# Designing a nanobody against an RNA polymerase sigma factor

The target was an RNA polymerase sigma factor from Lachnospiraceae, possibly a single domain of it.

Target sequence: MAEEEKLLMRLKNRKRNAIDEAIEVYTPYLSTVLYNMLGNRLPKEDIEEILSDVFVTLWKNADTIDLEKGTLRAYLAAVARNFALKN

Starting nanobody: QVQLVESGGGLVQSGDSLRLSCTASGRTIFIKAMGWYRQAPGKRRELVADITNDGSTNYADSVKGRFTISRDNTKDTVYLQMNSLKPEDTAVYYCNAEMAILGRQYWGKGTQVTVSS

Co-folded model of the target and the binder:
């Protein structure tokens, strides 16, 4: 909770190391979300592309994210699911 | 989804200097490290130098003290300053970017460096 708030604040301040940290922290979780949806049939390149789209979305939209309405983890999972459904 | 463009290669004499540049474009916010590899005919591609986002550098033993890697964070450009060049430095030099996401690597097309006696 406090860790997500600190990370989001740094993203809002456009600290490049914040996006690196977000990728490190959330990629294992988001990979699990994607595997649960699509199974083990995904090539590594397709997973990389979906994750890239998720983190671009985070980077571009950080200012609009409101942690009083949900967690950053839940936001990212929703974004990942939406991109996966377009595959 | 990163493209890498090298420049600065050429033909020089032993003892000369060259500076290579590599500019990344595309989704560059995901680059975790950039570096230079080289490949001489008949040899495996080998690391020359790399630099991480936090500024940590690594060099092959054969170039320590002669080559310096640096970068410009605002332009996603890395440089390789090559001093005291030797004929054995002759190779195609490739720029490399390692991505934070799943460790994927991207490569430039390479730039020829030829060092004559």
């Amino acid at each position: 909770m406090a860790e997500e708030e600190k990370l989001l604040m740094r993203l809002k301040n456009r600290k490049r190391n914040a996006i690196d940290e977000a990728i490190e922290v959330y990629t294992p979780y988001l990979s699990t979300v994607l595997y649960n949806m699509l199974g083990n049939r995904l090539p590594k390149e397709d997973i990389e592309e979906i994750l890239s789209d998720v983190f671009v979305t985070l980077w571009k939209n950080a200012d609009t994210i409101d942690l009083e309405k949900g967690t950053l983890r839940a936001y990212l999972a929703a974004v990942a699911r939406n991109f996966a459904l377009k595959n | 989804q990163v493209q890498l463009v090298e420049s600065g290669g050429g033909l020089v004499q032993s003892g000369d200097s060259l500076r290579l540049s590599c500019t990344a474009s595309g989704r560059t916010i995901f680059i975790k490290a950039m570096g230079w590899y080289r490949q001489a005919p008949g040899k495996r591609r080998e690391l020359v130098a790399d630099i991480t986002n936090d500024g940590s550098t690594n060099y092959a033993d054969s170039v320590k003290g002669r080559f310096t890697i640096s970068r410009d964070n605002t332009k996603d450009t890395v440089y390789l300053q090559m001093n005291s060049l030797k004929p054995e430095d002759t190779a195609v030099y490739y720029c490399n970017a390692e991505m934070a996401i799943l460790g994927r690597q991207y490569w430039g097309k390479g730039t020829q460096v030829t060092v004559s006696s």

Every structure and every effect on binding described here came from computation, not experiment.

## CDR1 and its neighbors in CDR3

Variant F30I, in CDR1 (numbered sequentially along the chain), lost predicted affinity. The binder's Phe30 had rested against target Ile23, Ser52, Phe55 and Val56. Isoleucine is also hydrophobic, but its branch near the backbone may have fitted this patch poorly. The variant could not be placed reliably, and the starting design remained the running best.

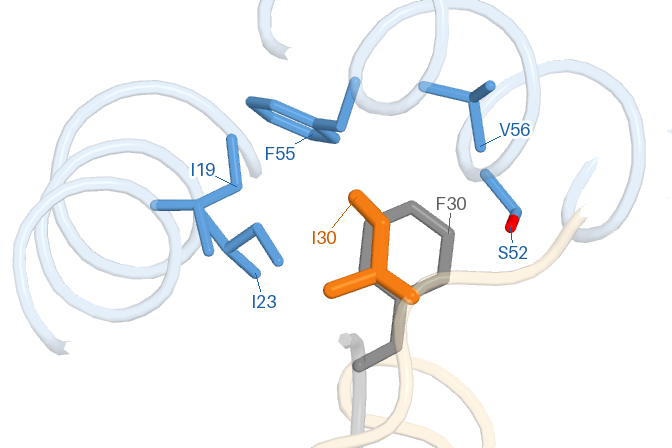
F30I is shown with the old side chain gray, the new one orange, and target residues including Ile23, Phe55 and Val56 blue. Only one of the repeated predictions is pictured each time, with dashes for its possible hydrogen bonds; the description keeps to bonds found in a majority of the models.

I29D/F30M/I31Q/R104N left the nanobody a far weaker predicted binder, with no dependable pose. Besides replacing Phe30, it put a charge where Ile29 had met target Trp59 and removed the salt bridge from Arg104 to target Glu48. Ile31 had only grazed target Arg16. No single mutation could be blamed.

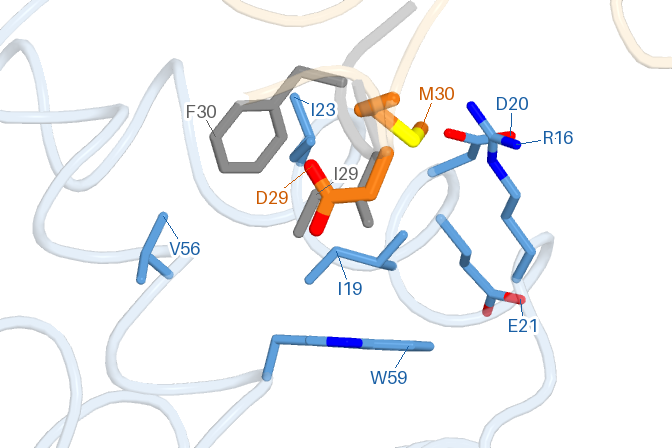
F30M and I29D are laid onto the earlier pose near target Arg16, Ile23, Val56 and Trp59.

Swapped into the running best, R27L impaired modelled binding. Arg27 in CDR1 had formed a salt bridge with target Asp53, hydrogen-bonded to Ser52 and leaned on Val56. Leucine, incapable of either polar interaction, merely brushed Ser52 and Val56. Binder Ile29 gained contact with target Arg16, but Phe30, Ile101 and Leu102 each lost some packing.

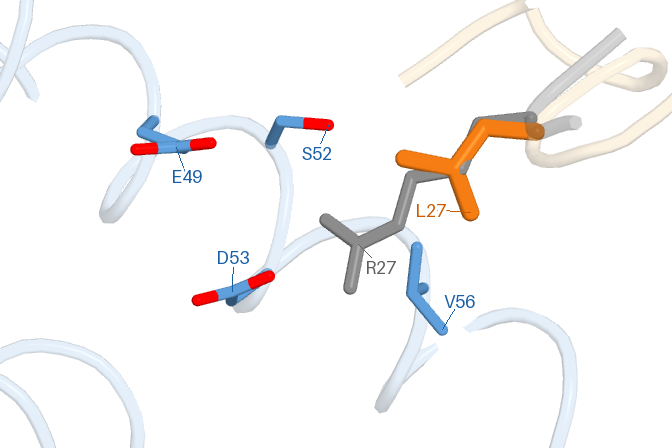
R27L is shown beside target Ser52, Asp53 and Val56.

Variant R27N/I29N/I31M/L102E came out about level in predicted affinity and was not kept. Asn27 hydrogen-bonded to target Glu49 and Ser52, Asn29 met target Val56 instead of Trp59, and Met31 found no steady partner. In CDR3, Glu102 gave up most of leucine's packing but hydrogen-bonded to target Ser31. Further hydrogen bonds, from the binder's Gln1 and Tyr106 to target Glu49 and Glu45 respectively, may have helped offset the lost Arg27 salt bridge.

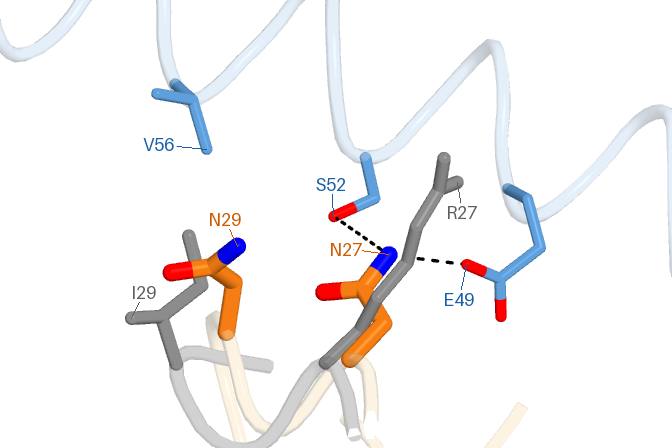
R27N and I29N are shown near target Glu49, Ser52 and Val56, with the old binder laid onto the new pose.

R27K/I29V/F30Y/N53S made a much weaker binder in the prediction. These conservative-looking mutations shortened the cation facing target Asp53, trimmed the side chain on Trp59 and added a hydroxyl near Phe55. The binder's Asn53, in CDR2, had scarcely reached target Asp20. With no trustworthy pose, the cause stayed unresolved.

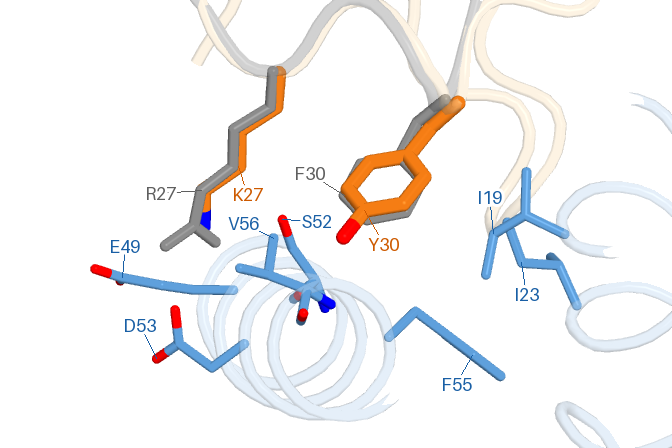
F30Y and R27K are laid onto the earlier pose beside target Ile23, Ser52, Asp53 and Phe55.

## The CDR3 tip

Introducing I31Q/L102N weakened predicted binding and left the pose uncertain. Ile31 had made little contact, whereas Leu102 had lain against target Lys44, Ile47, Glu48 and Leu51. Losing that packing was a plausible cost in this setting, although L102N was not tested alone.

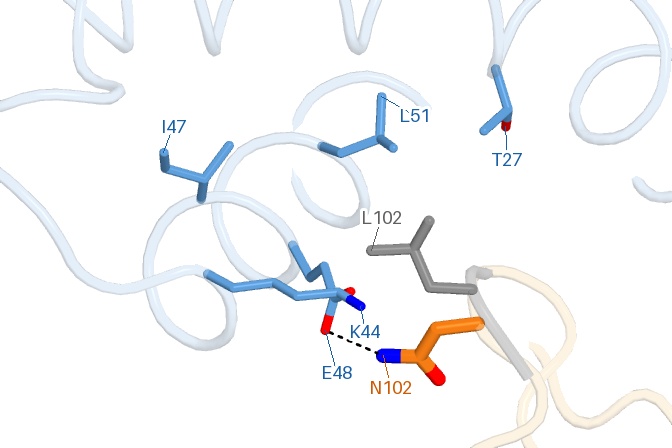
L102N is shown with target Lys44, Ile47, Glu48 and Leu51.

Variant I101Y/L102Q also brought a loss of predicted affinity. Ile101 had sat among target Ile23, Glu48, Leu51 and Ser52. No reliable placement emerged, but adding polar groups to two adjacent hydrophobic positions may have made the loop tip harder to bury.

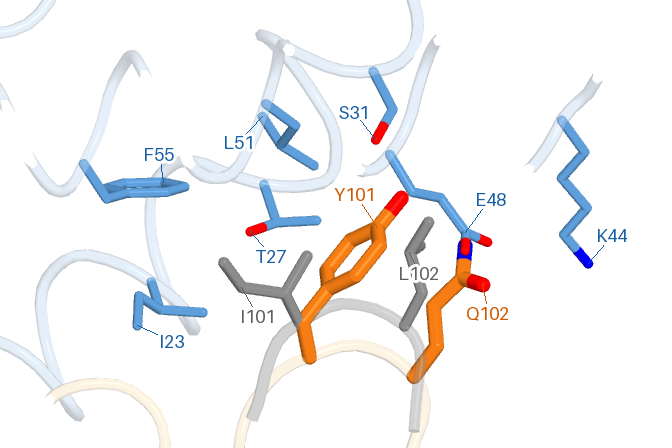
I101Y and L102Q are shown near target Ile23, Lys44, Glu48 and Leu51.

## Along the target helix from Glu48 to Trp59

R27Y left the nanobody a far weaker predicted binder, without a convincing pose. Tyrosine can form hydrogen bonds, but its rigid, neutral ring probably could not replace arginine's flexible reach to target Ser52 and Asp53.

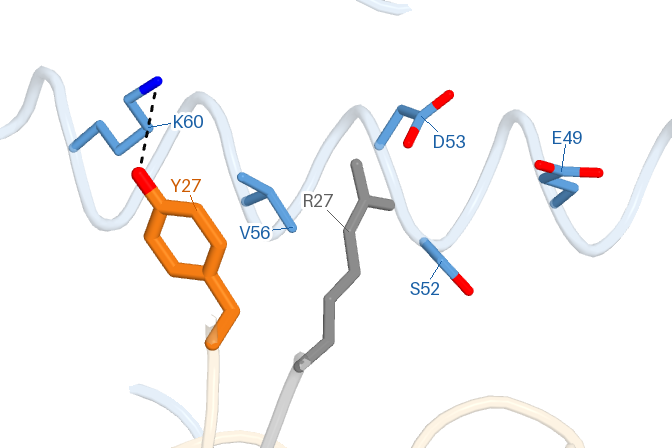
R27Y is shown beside target Ser52, Asp53, Val56 and Lys60.

Placed in the running best, N53L/I101A sharply impaired computed binding, and the complex became uncertain. Since binder Asn53 had been marginal, the likelier cause was alanine leaving empty space against target Ile23 and Leu51, though the pair was never separated.

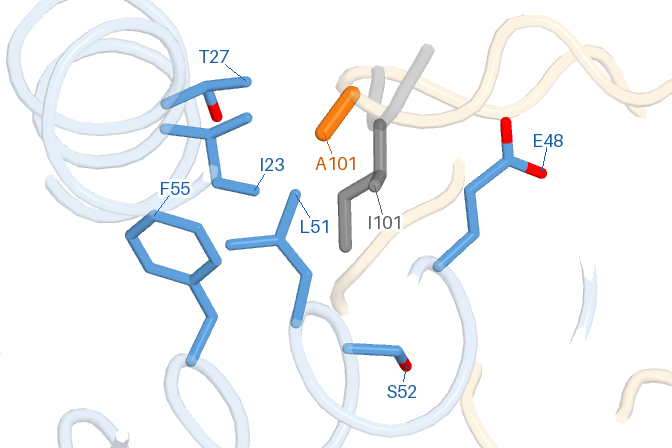
I101A is shown among target Ile23, Glu48, Leu51 and Ser52.

Variant F30Y produced a large drop in predicted affinity. Its only addition was a hydroxyl on the ring that had contacted target Ile23, Ser52, Phe55 and Val56. Crowding or an unsatisfied buried polar group could explain this, but there was no firm pose to check.

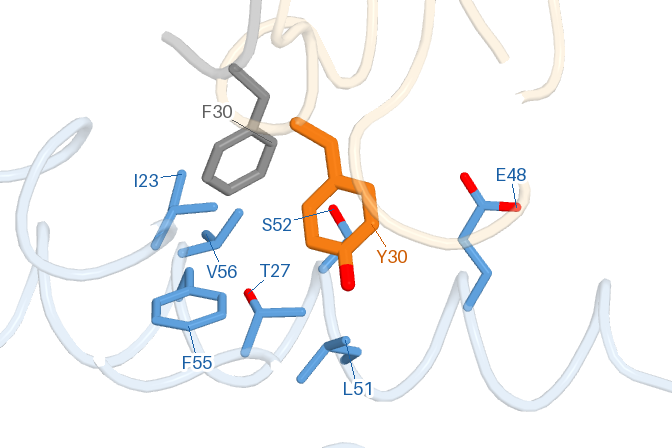
F30Y is shown against target Ile23, Ser52, Phe55 and Val56.

I29V/I101Y yielded a binder expected to be far weaker. Valine offered less surface to target Trp59, and tyrosine again brought a hydroxyl to the position facing target Ile23 and Leu51. Either could have mattered, and the new contacts could not be established.

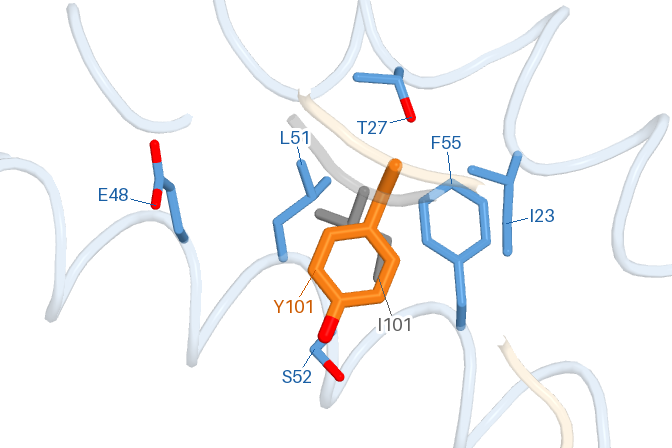
I101Y is shown near target Ile23, Leu51 and Phe55.

Swapping in R27E severely impaired predicted binding and gave no dependable pose. The mutation reversed the charge that had paired with target Asp53, so repulsion from that residue and nearby Glu49 was a reasonable inference.

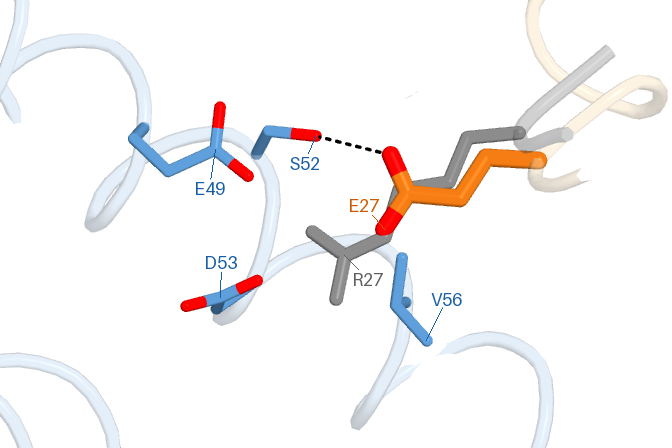
R27E is shown with target Glu49, Ser52 and Asp53.

Variant I101L gained predicted affinity and became the running best. Leucine kept the contacts with target Ile23, Leu51 and Ser52 and exchanged Glu48 for Phe55. Moving the branch one carbon outward apparently let it reach more of the hydrophobic surface. Elsewhere, Arg27 added a salt bridge to target Glu49 and Ile29 reached target Val56, while Leu102 lost its packing with target Ile47 and Leu51.

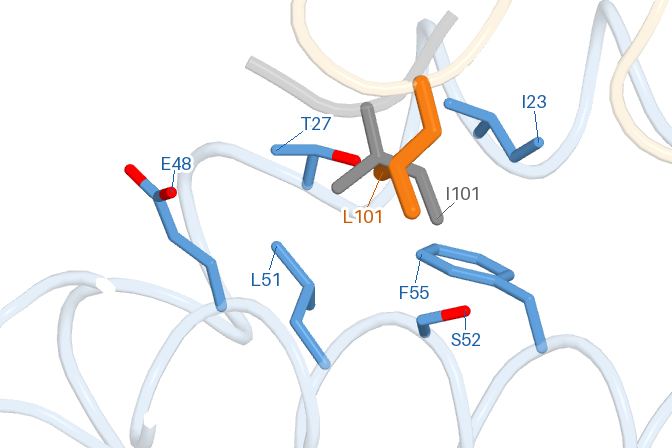
I101L is shown among target Ile23, Leu51, Ser52 and Phe55.

## Across the target face from Asp20 to Trp59

I29M/F30L/A100F/L102N, added on top of I101L, made a stronger predicted binder and was carried forward. Met29 touched target Trp59 but not Val56, and Leu30 retained target Ser52 and Val56 while giving up Ile23 and Phe55. In CDR3, Phe100 presented a larger surface than alanine to target Asp20 and Ile23, whereas Asn102 only skimmed target Glu48 and Glu49. Binder Thr74 gained a backbone hydrogen bond to target Arg16, but Arg27 lost its hydrogen bond to target Ser52, and Arg104 its salt bridge to target Glu48.

More bulk at position 100 may have compensated for less at 30, although no mutation was isolated. L102N had now appeared in both a loss and a gain, showing why a group's outcome cannot be assigned to each member.

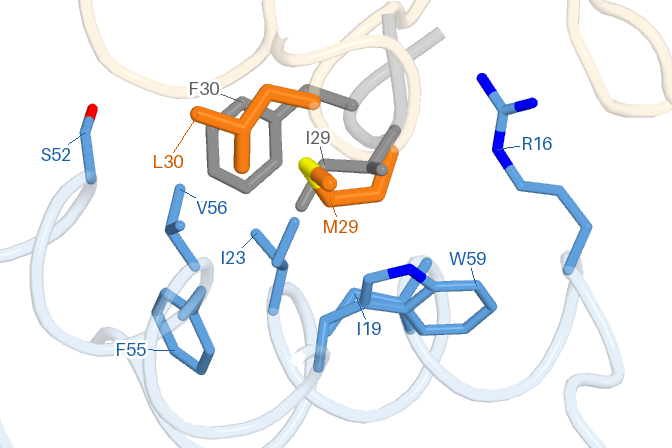
F30L and I29M are shown beside target Ser52, Phe55, Val56 and Trp59.

Swapped into that running best, F100H/L101F boosted modelled binding, and both mutations were kept. His100 preserved the packing with target Asp20 and Ile23 and added a hydrogen bond to Asp20, which phenylalanine's side chain cannot make. Leu101 had by then contacted only target Ile23, Leu51 and Ser52, and Phe101 extended this to Glu48 and Phe55. Asn102 gained a backbone hydrogen bond to target Glu48 as Thr74 lost its own to target Arg16. The pair seemed to match a polar ring to an acidic edge and a nonpolar ring to a hydrophobic center.

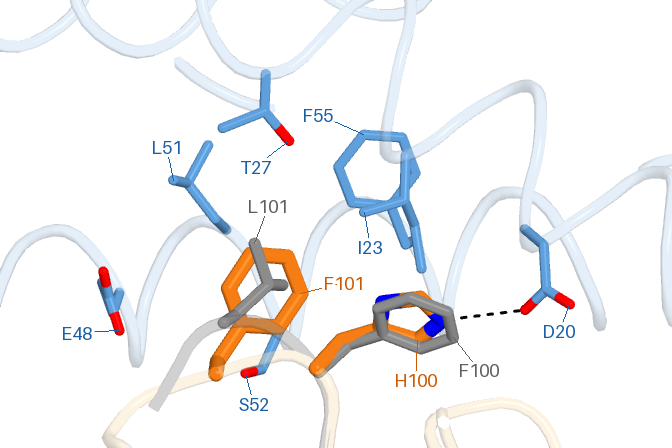
L101F and F100H are shown with target Asp20, Ile23, Leu51 and Phe55.

Variant M29T/H100I suffered a large loss of predicted affinity and was discarded. In the running best, Met29 had spanned target Val56 and Trp59, a reach threonine probably lacked, and isoleucine could not supply histidine's hydrogen bond to target Asp20. The pose was uncertain, and either mutation could have been responsible.

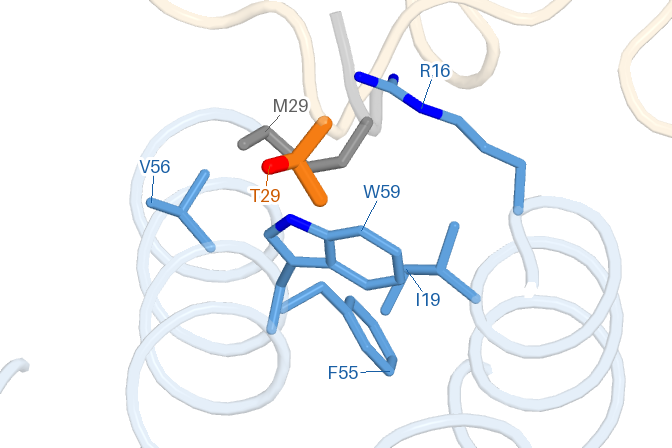
M29T is shown near target Val56 and Trp59.

## The whole interface

The best design overall carried I29M/F30L/A100H/I101F/L102N. It was predicted to bind far better than the starting nanobody, through a confidently modelled interface.

Final sequence: QVQLVESGGGLVQSGDSLRLSCTASGRTMLIKAMGWYRQAPGKRRELVADITNDGSTNYADSVKGRFTISRDNTKDTVYLQMNSLKPEDTAVYYCNAEMHFNGRQYWGKGTQVTVSS

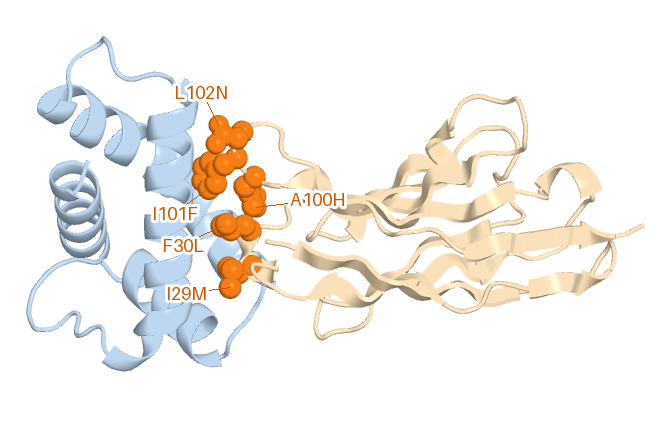
The final complex is shown with the target pale blue, the binder pale orange and the side chains that differ from the start as orange spheres.

The predictions favored a hydrophobic center with a polar rim. At binder position 101 they preferred a nonpolar side chain able to reach target Ile23, Leu51 and Phe55: leucine over isoleucine, then phenylalanine together with a His100 that hydrogen-bonded to target Asp20. In CDR1 they accepted phenylalanine at 30, or leucine alongside other mutations, and a sizeable hydrophobic residue such as methionine at 29, covering target Val56 and Trp59.

At the rim they favored Arg27 opposite target Asp53, with asparagine breaking even only in combination. The final model also joined binder Asn102 and Arg104 to the target's acidic stretch from Glu45 to Glu49, binder Asn53 to target Asp20, and binder Thr28 and Asp76 to target Arg16, though these contacts were not tested individually.

The clearest things to avoid, judged from single mutations, were leucine, tyrosine or glutamate at 27 and isoleucine or tyrosine at 30. The predictions also disfavored tyrosine or alanine at 101, and Thr29 with Ile100, but that evidence came only from combined mutations.